Mutating a minibinder against a DUF4325 protein

The starting design was a helical minibinder of 63 residues, modelled with its first two helices lying against a DUF4325 domain-containing protein from Cyclobacteriaceae. All structures and binding effects described here were inferred by computation, not observed in experiments.

The target, possibly one domain of the full protein: MVKIREILSKNIAILHSDGLKVYNAIMEELAQDKRFSVSFEGITTSTTAFLNASIGKVLMNSPEAVDKMEIKNAEDSVLDKIEWVKENALNTGIRVAREDAMREYLENA

The starting binder: SETEEARAERRIALAAILGDARRSGNTKEGLLLLEALMKIYKDNPGLQADVAVTDAIAKRMRQ

Along binder helix 1, Glu9 and Asp20 hydrogen-bonded to target Ser17 and Thr48, respectively. Between them, Ala16 and Ile17 rested on target Ala49 and Thr47, while farther along Arg22 and Arg23 lay against target Tyr105 and Trp84. From helix 2, Glu29 formed a salt bridge with target Lys81, and Leu33, Ile40 and Tyr41 covered the target loops bearing Ile14, Leu15, Thr45 and Thr47.

The first design combined Ala15Trp and Leu33Lys. Ala15 had grazed target Met102 and Leu106, while Leu33 had packed against target Ile14, Thr45 and Thr47. With these mutations, predicted engagement was severely impaired, and no reliable pose emerged. Burying a charge in place of leucine was a plausible cause, though the bulky tryptophan could have contributed.

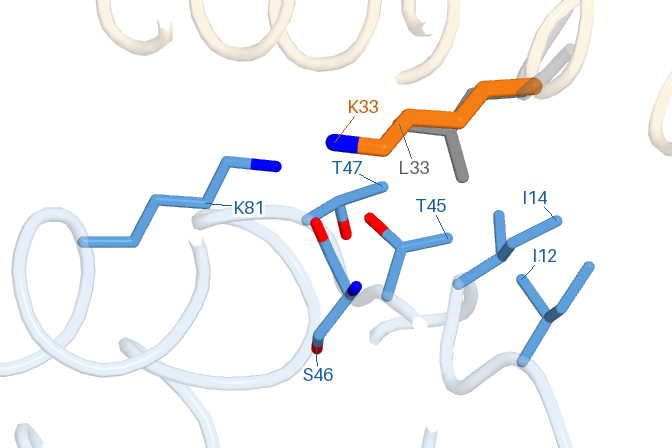
Leu33Lys overlaid on the earlier pose near target Ile14, Thr45 and Thr47, with the old side chain gray, the new one orange and target residues blue. Only one of the repeated predictions is pictured each time, with dashes for its possible hydrogen bonds; a bond that most other predictions lack is treated as absent in the text.

Glu9Phe came with Ala13Met. Glu9 had touched target Leu15 and hydrogen-bonded to Ser17, and Ala13 had brushed target Ile14, Leu15 and Ala49. Modelled engagement faded sharply, leaving the binder's placement uncertain. Phenylalanine cannot make the glutamate's hydrogen bonds, and methionine may have needed more room than was available.

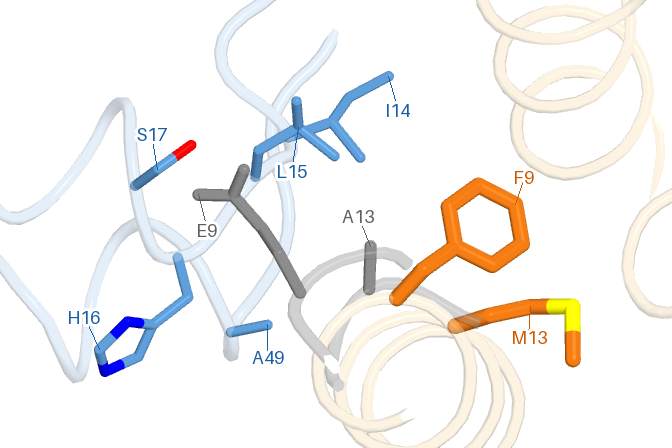
Glu9Phe and Ala13Met with target Ile14, Leu15, Ser17 and Ala49.

Arg23Phe replaced the arginine lying against target Trp84. The result was likely a far poorer binder than the starting design, with no dependable pose to inspect. Arginine can lay its flexible chain and positive charge over a tryptophan ring, an arrangement that a rigid, neutral phenylalanine perhaps could not replace.

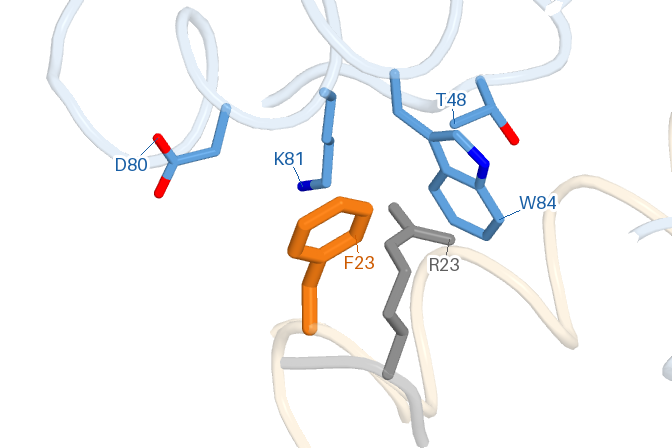
Arg23Phe with target Asp80, Lys81 and Trp84.

Glu9Leu and Glu29Phe changed both the glutamate at target Ser17 and the one bonded to target Thr45, Ser77 and Lys81. The pair probably left the binder holding much less tightly, and the complex could not be modelled with confidence. Losing the hydrogen bonds or the salt bridge could explain that.

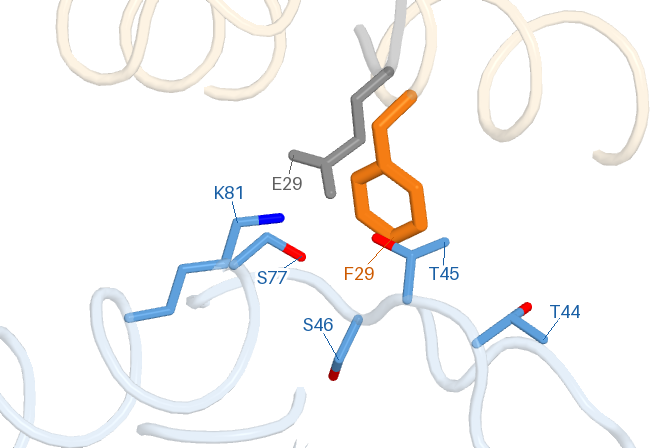
Glu29Phe overlaid on the earlier pose near target Thr45, Ser77 and Lys81.

Another design paired Glu9Leu with Ala13Leu, again altering the partner of target Ser17 and the alanine skimming target Ile14, Leu15 and Ala49. The computed verdict was strongly destabilizing for binding, with no convincing pose. Extra hydrophobic surface apparently did not make up for lost hydrogen bonds, crowding, or both.

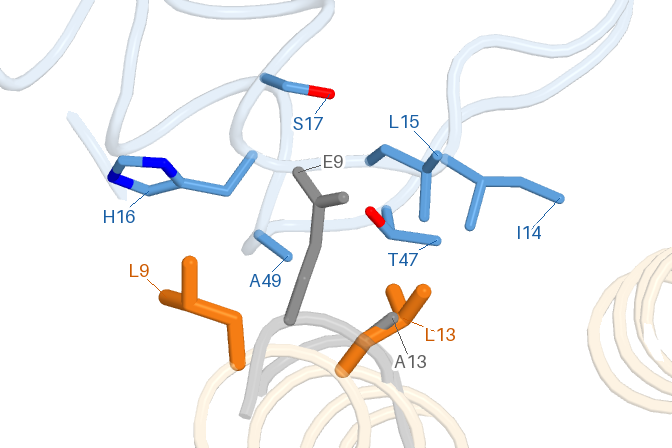
Glu9Leu and Ala13Leu overlaid on the earlier pose near target Leu15, Ser17 and Ala49.

Ile17Ser put a small polar residue where isoleucine had rested on target Thr47. Predicted binding deteriorated greatly, and the binder had no well-defined placement. Threonine offers a methyl group for nonpolar packing, and serine was probably too short and polar to cover it.

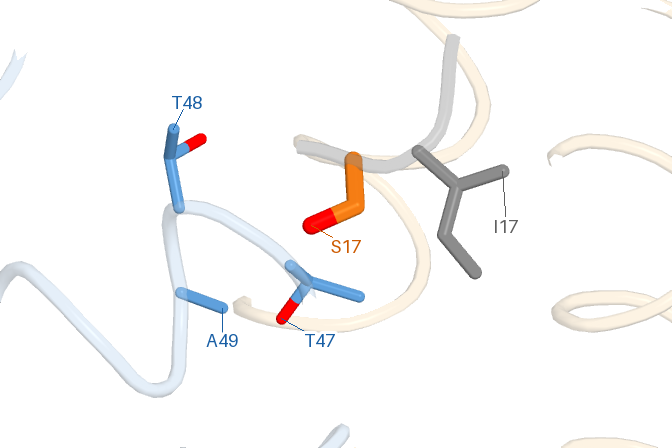
Ile17Ser overlaid on the earlier pose near target Thr47, Thr48 and Ala49.

Ala16Lys and Tyr41Phe changed residues that had packed against target Ala49 and Leu15, respectively. Once the binder took on both, its expected engagement was badly impaired, and no trustworthy contacts could be read. Forcing lysine into a close fit between alanines seemed the likelier problem, but loss of the tyrosine hydroxyl was not tested separately.

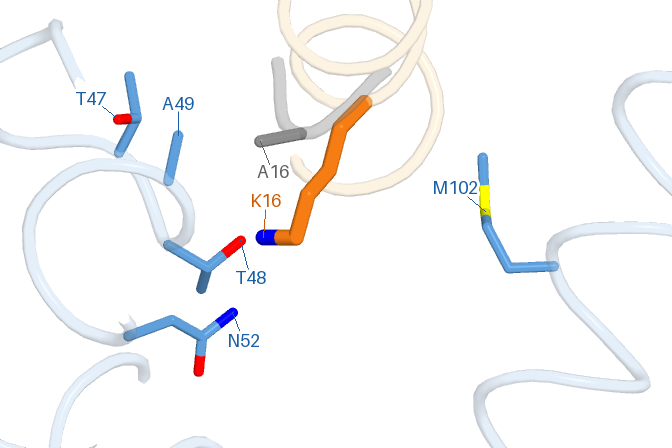
Ala16Lys overlaid on the earlier pose near target Thr48, Ala49 and Asn52.

Ala15Ile enlarged the alanine that just reached target Met102 and Leu106. This variant's engagement likely remained steady. Ile15 packed against both residues, and binder Leu18 gained contact with target Met102, suggesting that extra packing on this target helix counted for little. The starting design remained the best so far.

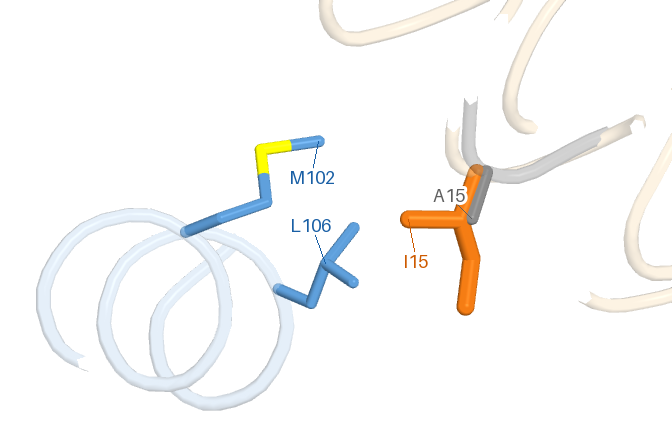
Ala15Ile with target Met102 and Leu106.

Glu29His, on its own, replaced the carboxylate that had hydrogen-bonded to target Thr45 and Ser77 and paired with Lys81. This was predicted to be a much poorer binder, and its pose was unresolved. Histidine can form hydrogen bonds but carries no negative charge, which pointed to a need for glutamate's charge or reach.

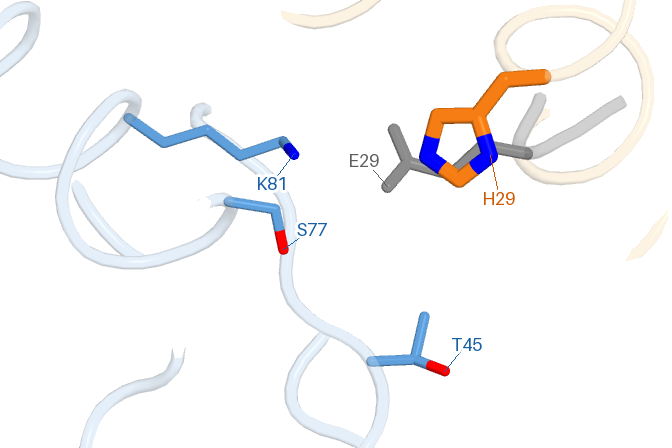
Glu29His with target Thr45, Ser77 and Lys81.

Glu9Asp shortened the side chain touching target Leu15 and Ser17 while keeping its charge. It probably left the binder holding the target more tightly. Asp9 retained those contacts and added a hydrogen bond to the backbone of target His16. Binder Ile12 also settled against target His16 and Ala49, although Glu29 lost its packing on target Thr45. Backbone amides at the start of a helix welcome a carboxylate, and the shorter one seemingly fitted this target helix better. This became the best design so far, and Asp9 was carried forward.

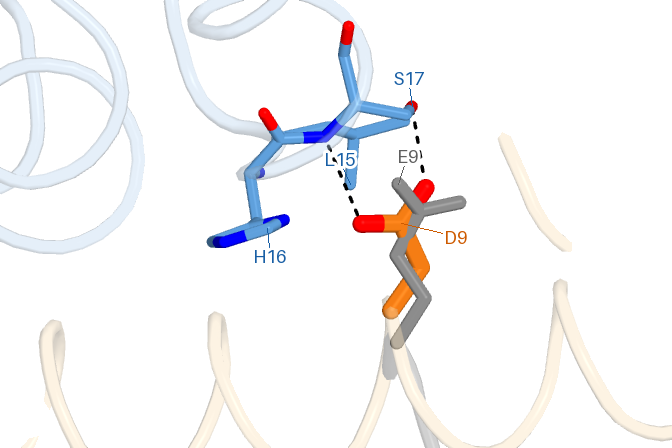
Glu9Asp with target Leu15, His16 and Ser17.

Arg10Leu in helix 1 and Thr54Val in helix 3 changed residues with no persistent target contact. The pair was computed to be stabilizing for binding. Neither new residue made steady contact either, so the interface did not explain the gain. An effect on the binder's own fold was possible, but neither mutation could be credited alone. Both joined Asp9 in the best design so far.

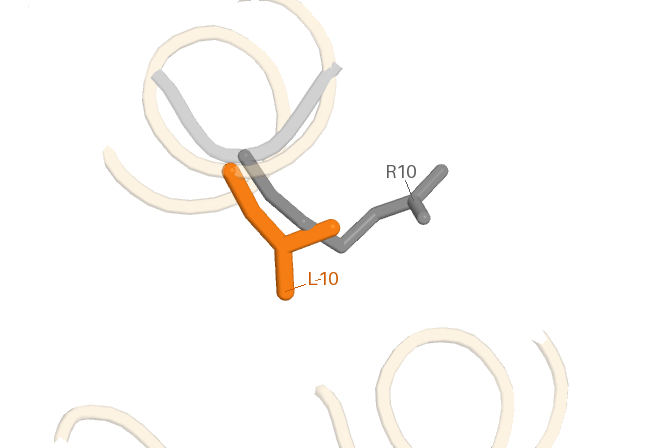
Arg10Leu, with no target residue close enough to be drawn.

Ile17Val trimmed the residue on target Thr47, while Ala36Leu extended one that had grazed target Ile14. Predicted binding remained comparable to the best design so far. Leu36 packed against target Ile12 and Ile14, but Val17 scarcely reached Thr47. Binder Glu29 lost its hydrogen bond to target Thr45, and binder Leu33 and Ile40 lost packing on target Ile14 and Leu15, respectively. Gains and losses may have cancelled, and neither mutation was kept.

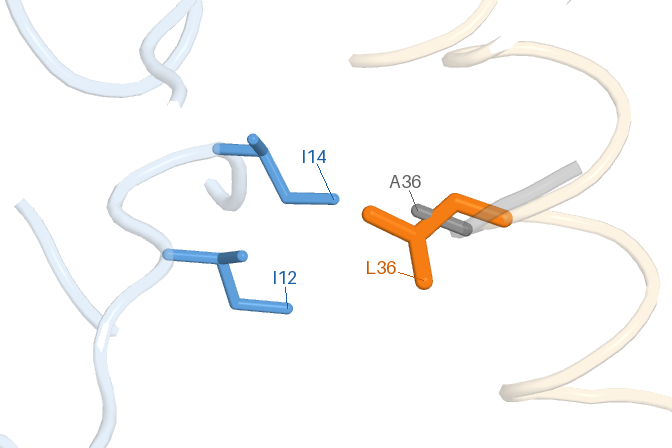
Ala36Leu with target Ile12 and Ile14.

Arg22Lys and Leu33Ile altered the arginine on target Tyr105 and the leucine on target Ile14, Thr45 and Thr47. With both in place, engagement was likely preserved. Each new residue kept the same partners, presumably because the chemistry was similar. Binder Ile40 gained target Ile14, but Ile17 and Tyr41 lost their packing on the target, and Glu29 its hydrogen bond to target Thr45. The pair was not retained.

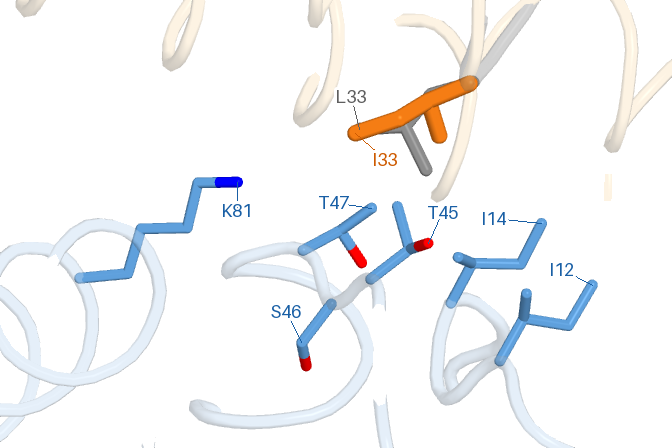
Leu33Ile with target Ile14, Thr45 and Thr47.

Leu18Asp and Leu37Lys introduced charges where Leu18 had lightly touched target Tyr105 and Leu106, and Leu37 target Ile14 and Leu15. Modelled engagement fell away steeply, and no credible pose remained. Either charge might have been costly beside these nonpolar groups, or might have disturbed the binder's own helices.

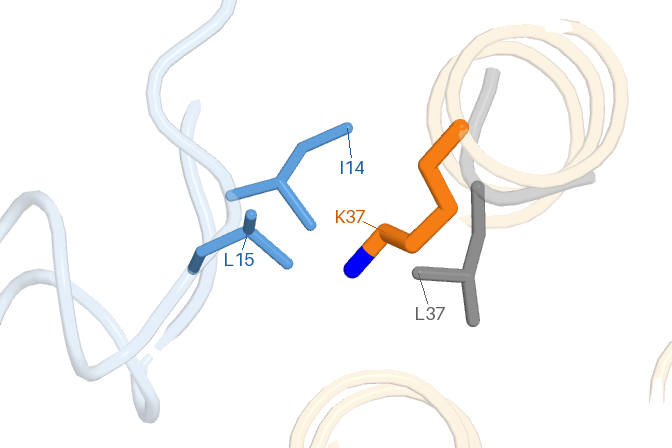
Leu37Lys overlaid on the earlier pose near target Ile14 and Leu15.

Ala15Arg put a long, charged side chain at the alanine bordering target Met102 and Leu106. This binder was likely on par with the best design so far, and was not carried forward. Arg15 lay against target Leu106. As with isoleucine, the position seemed to offer room but little reward.

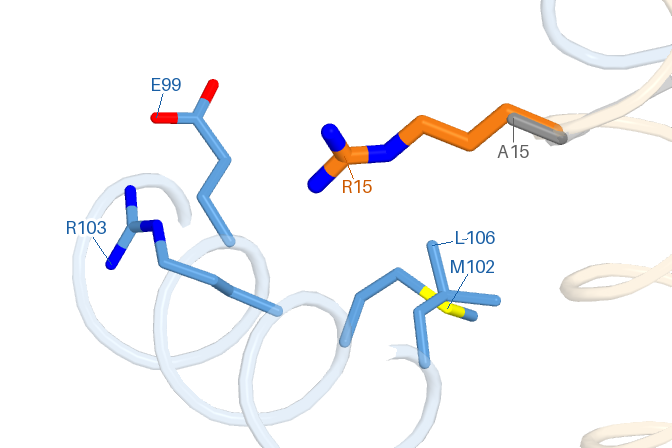
Ala15Arg with target Glu99, Met102, Arg103 and Leu106.

Ala13Trp changed only the alanine in glancing contact with target Ile14, Leu15 and Ala49. It probably left binding far weaker, and the binder could not be placed reliably. Crowding was the natural inference, consistent with the paired designs that had put methionine or leucine here.

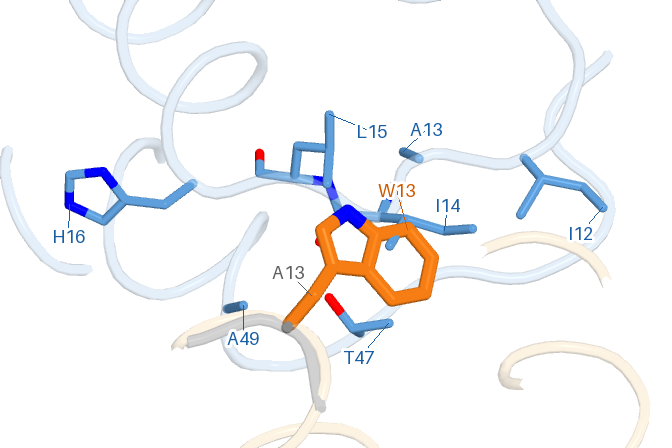
Ala13Trp overlaid on the earlier pose near target Ile14, Leu15 and Ala49.

Leu18Lys replaced the leucine skirting target Tyr105 and Leu106. The computed effect on binding was neutral, and the mutation was not kept. Lys18 made no lasting target contact, and binder Arg22 came off target Tyr105, again suggesting that this edge of the interface contributed little.

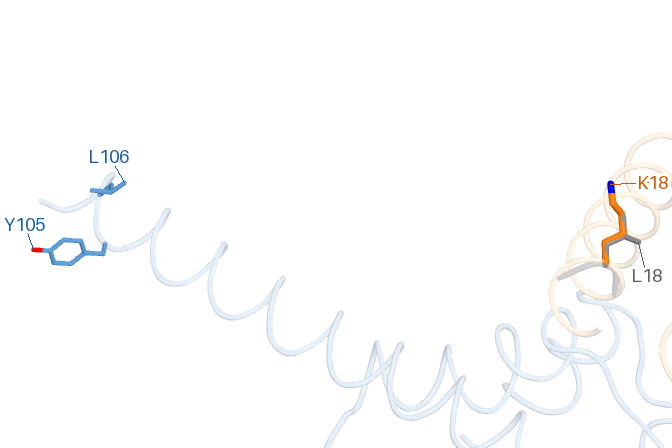
Leu18Lys with target Tyr105 and Leu106.

Leu37Asn placed a neutral amide where leucine had brushed target Ile14 and Leu15. Predicted binding stayed about the same, and this mutation was also left behind. Asn37 touched those residues just as lightly, while binder Tyr41 lost its packing on target Leu15. Leucine thus appeared dispensable at either binder position 18 or 37, so the earlier paired loss probably reflected Asp18, Lys37 or their combination.

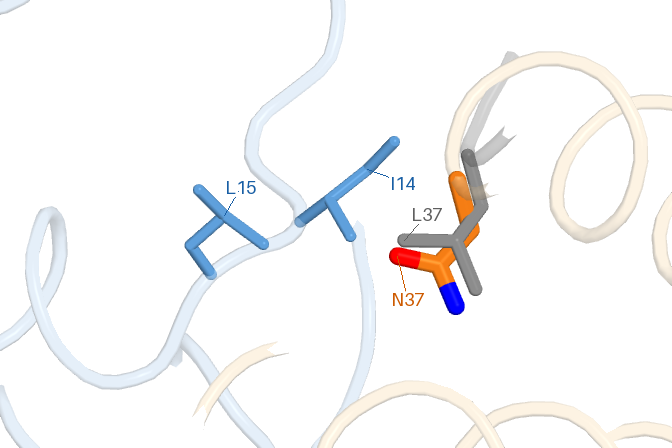
Leu37Asn with target Ile14 and Leu15.

The best design overall carried Glu9Asp, Arg10Leu and Thr54Val. It was predicted to bind far better than the start, with a confidently modelled interface.

Its sequence: SETEEARADLRIALAAILGDARRSGNTKEGLLLLEALMKIYKDNPGLQADVAVVDAIAKRMRQ

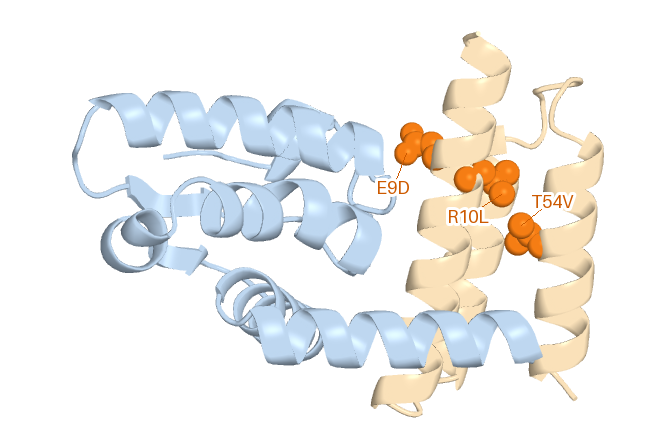
The final complex, with the target pale blue, the binder pale orange and the side chains changed by Glu9Asp, Arg10Leu and Thr54Val as orange spheres.

Taken together, the predictions favored acidic anchors around a closely fitted nonpolar center. At binder position 9 they preferred aspartate, bonded to target His16 and Ser17, and at position 29 glutamate, paired with target Lys81. Binder Asp20 also hydrogen-bonded to target Thr48, though it was never varied. In the center they favored aliphatic side chains at binder positions 17 and 33, over target Thr47, Thr45 and Ile14, with alanine at 13 and, less certainly, at 16. Binder Ile12, Ile40 and Tyr41 completed that packing, and Arg23 was much preferred to phenylalanine against target Trp84. Away from the interface, Leu10 and Val54 were favored as a pair.

Binder positions 15, 18, 22, 36 and 37 tolerated some change without predicted gain. The predictions argued against removing the carboxylates at 9 and 29, adding bulk at 13, or making 17 small and polar. On the weaker evidence of paired mutations, they also disfavored lysine at 16, 33 or 37 and aspartate at 18, all of which would bring charge close to nonpolar parts of the target.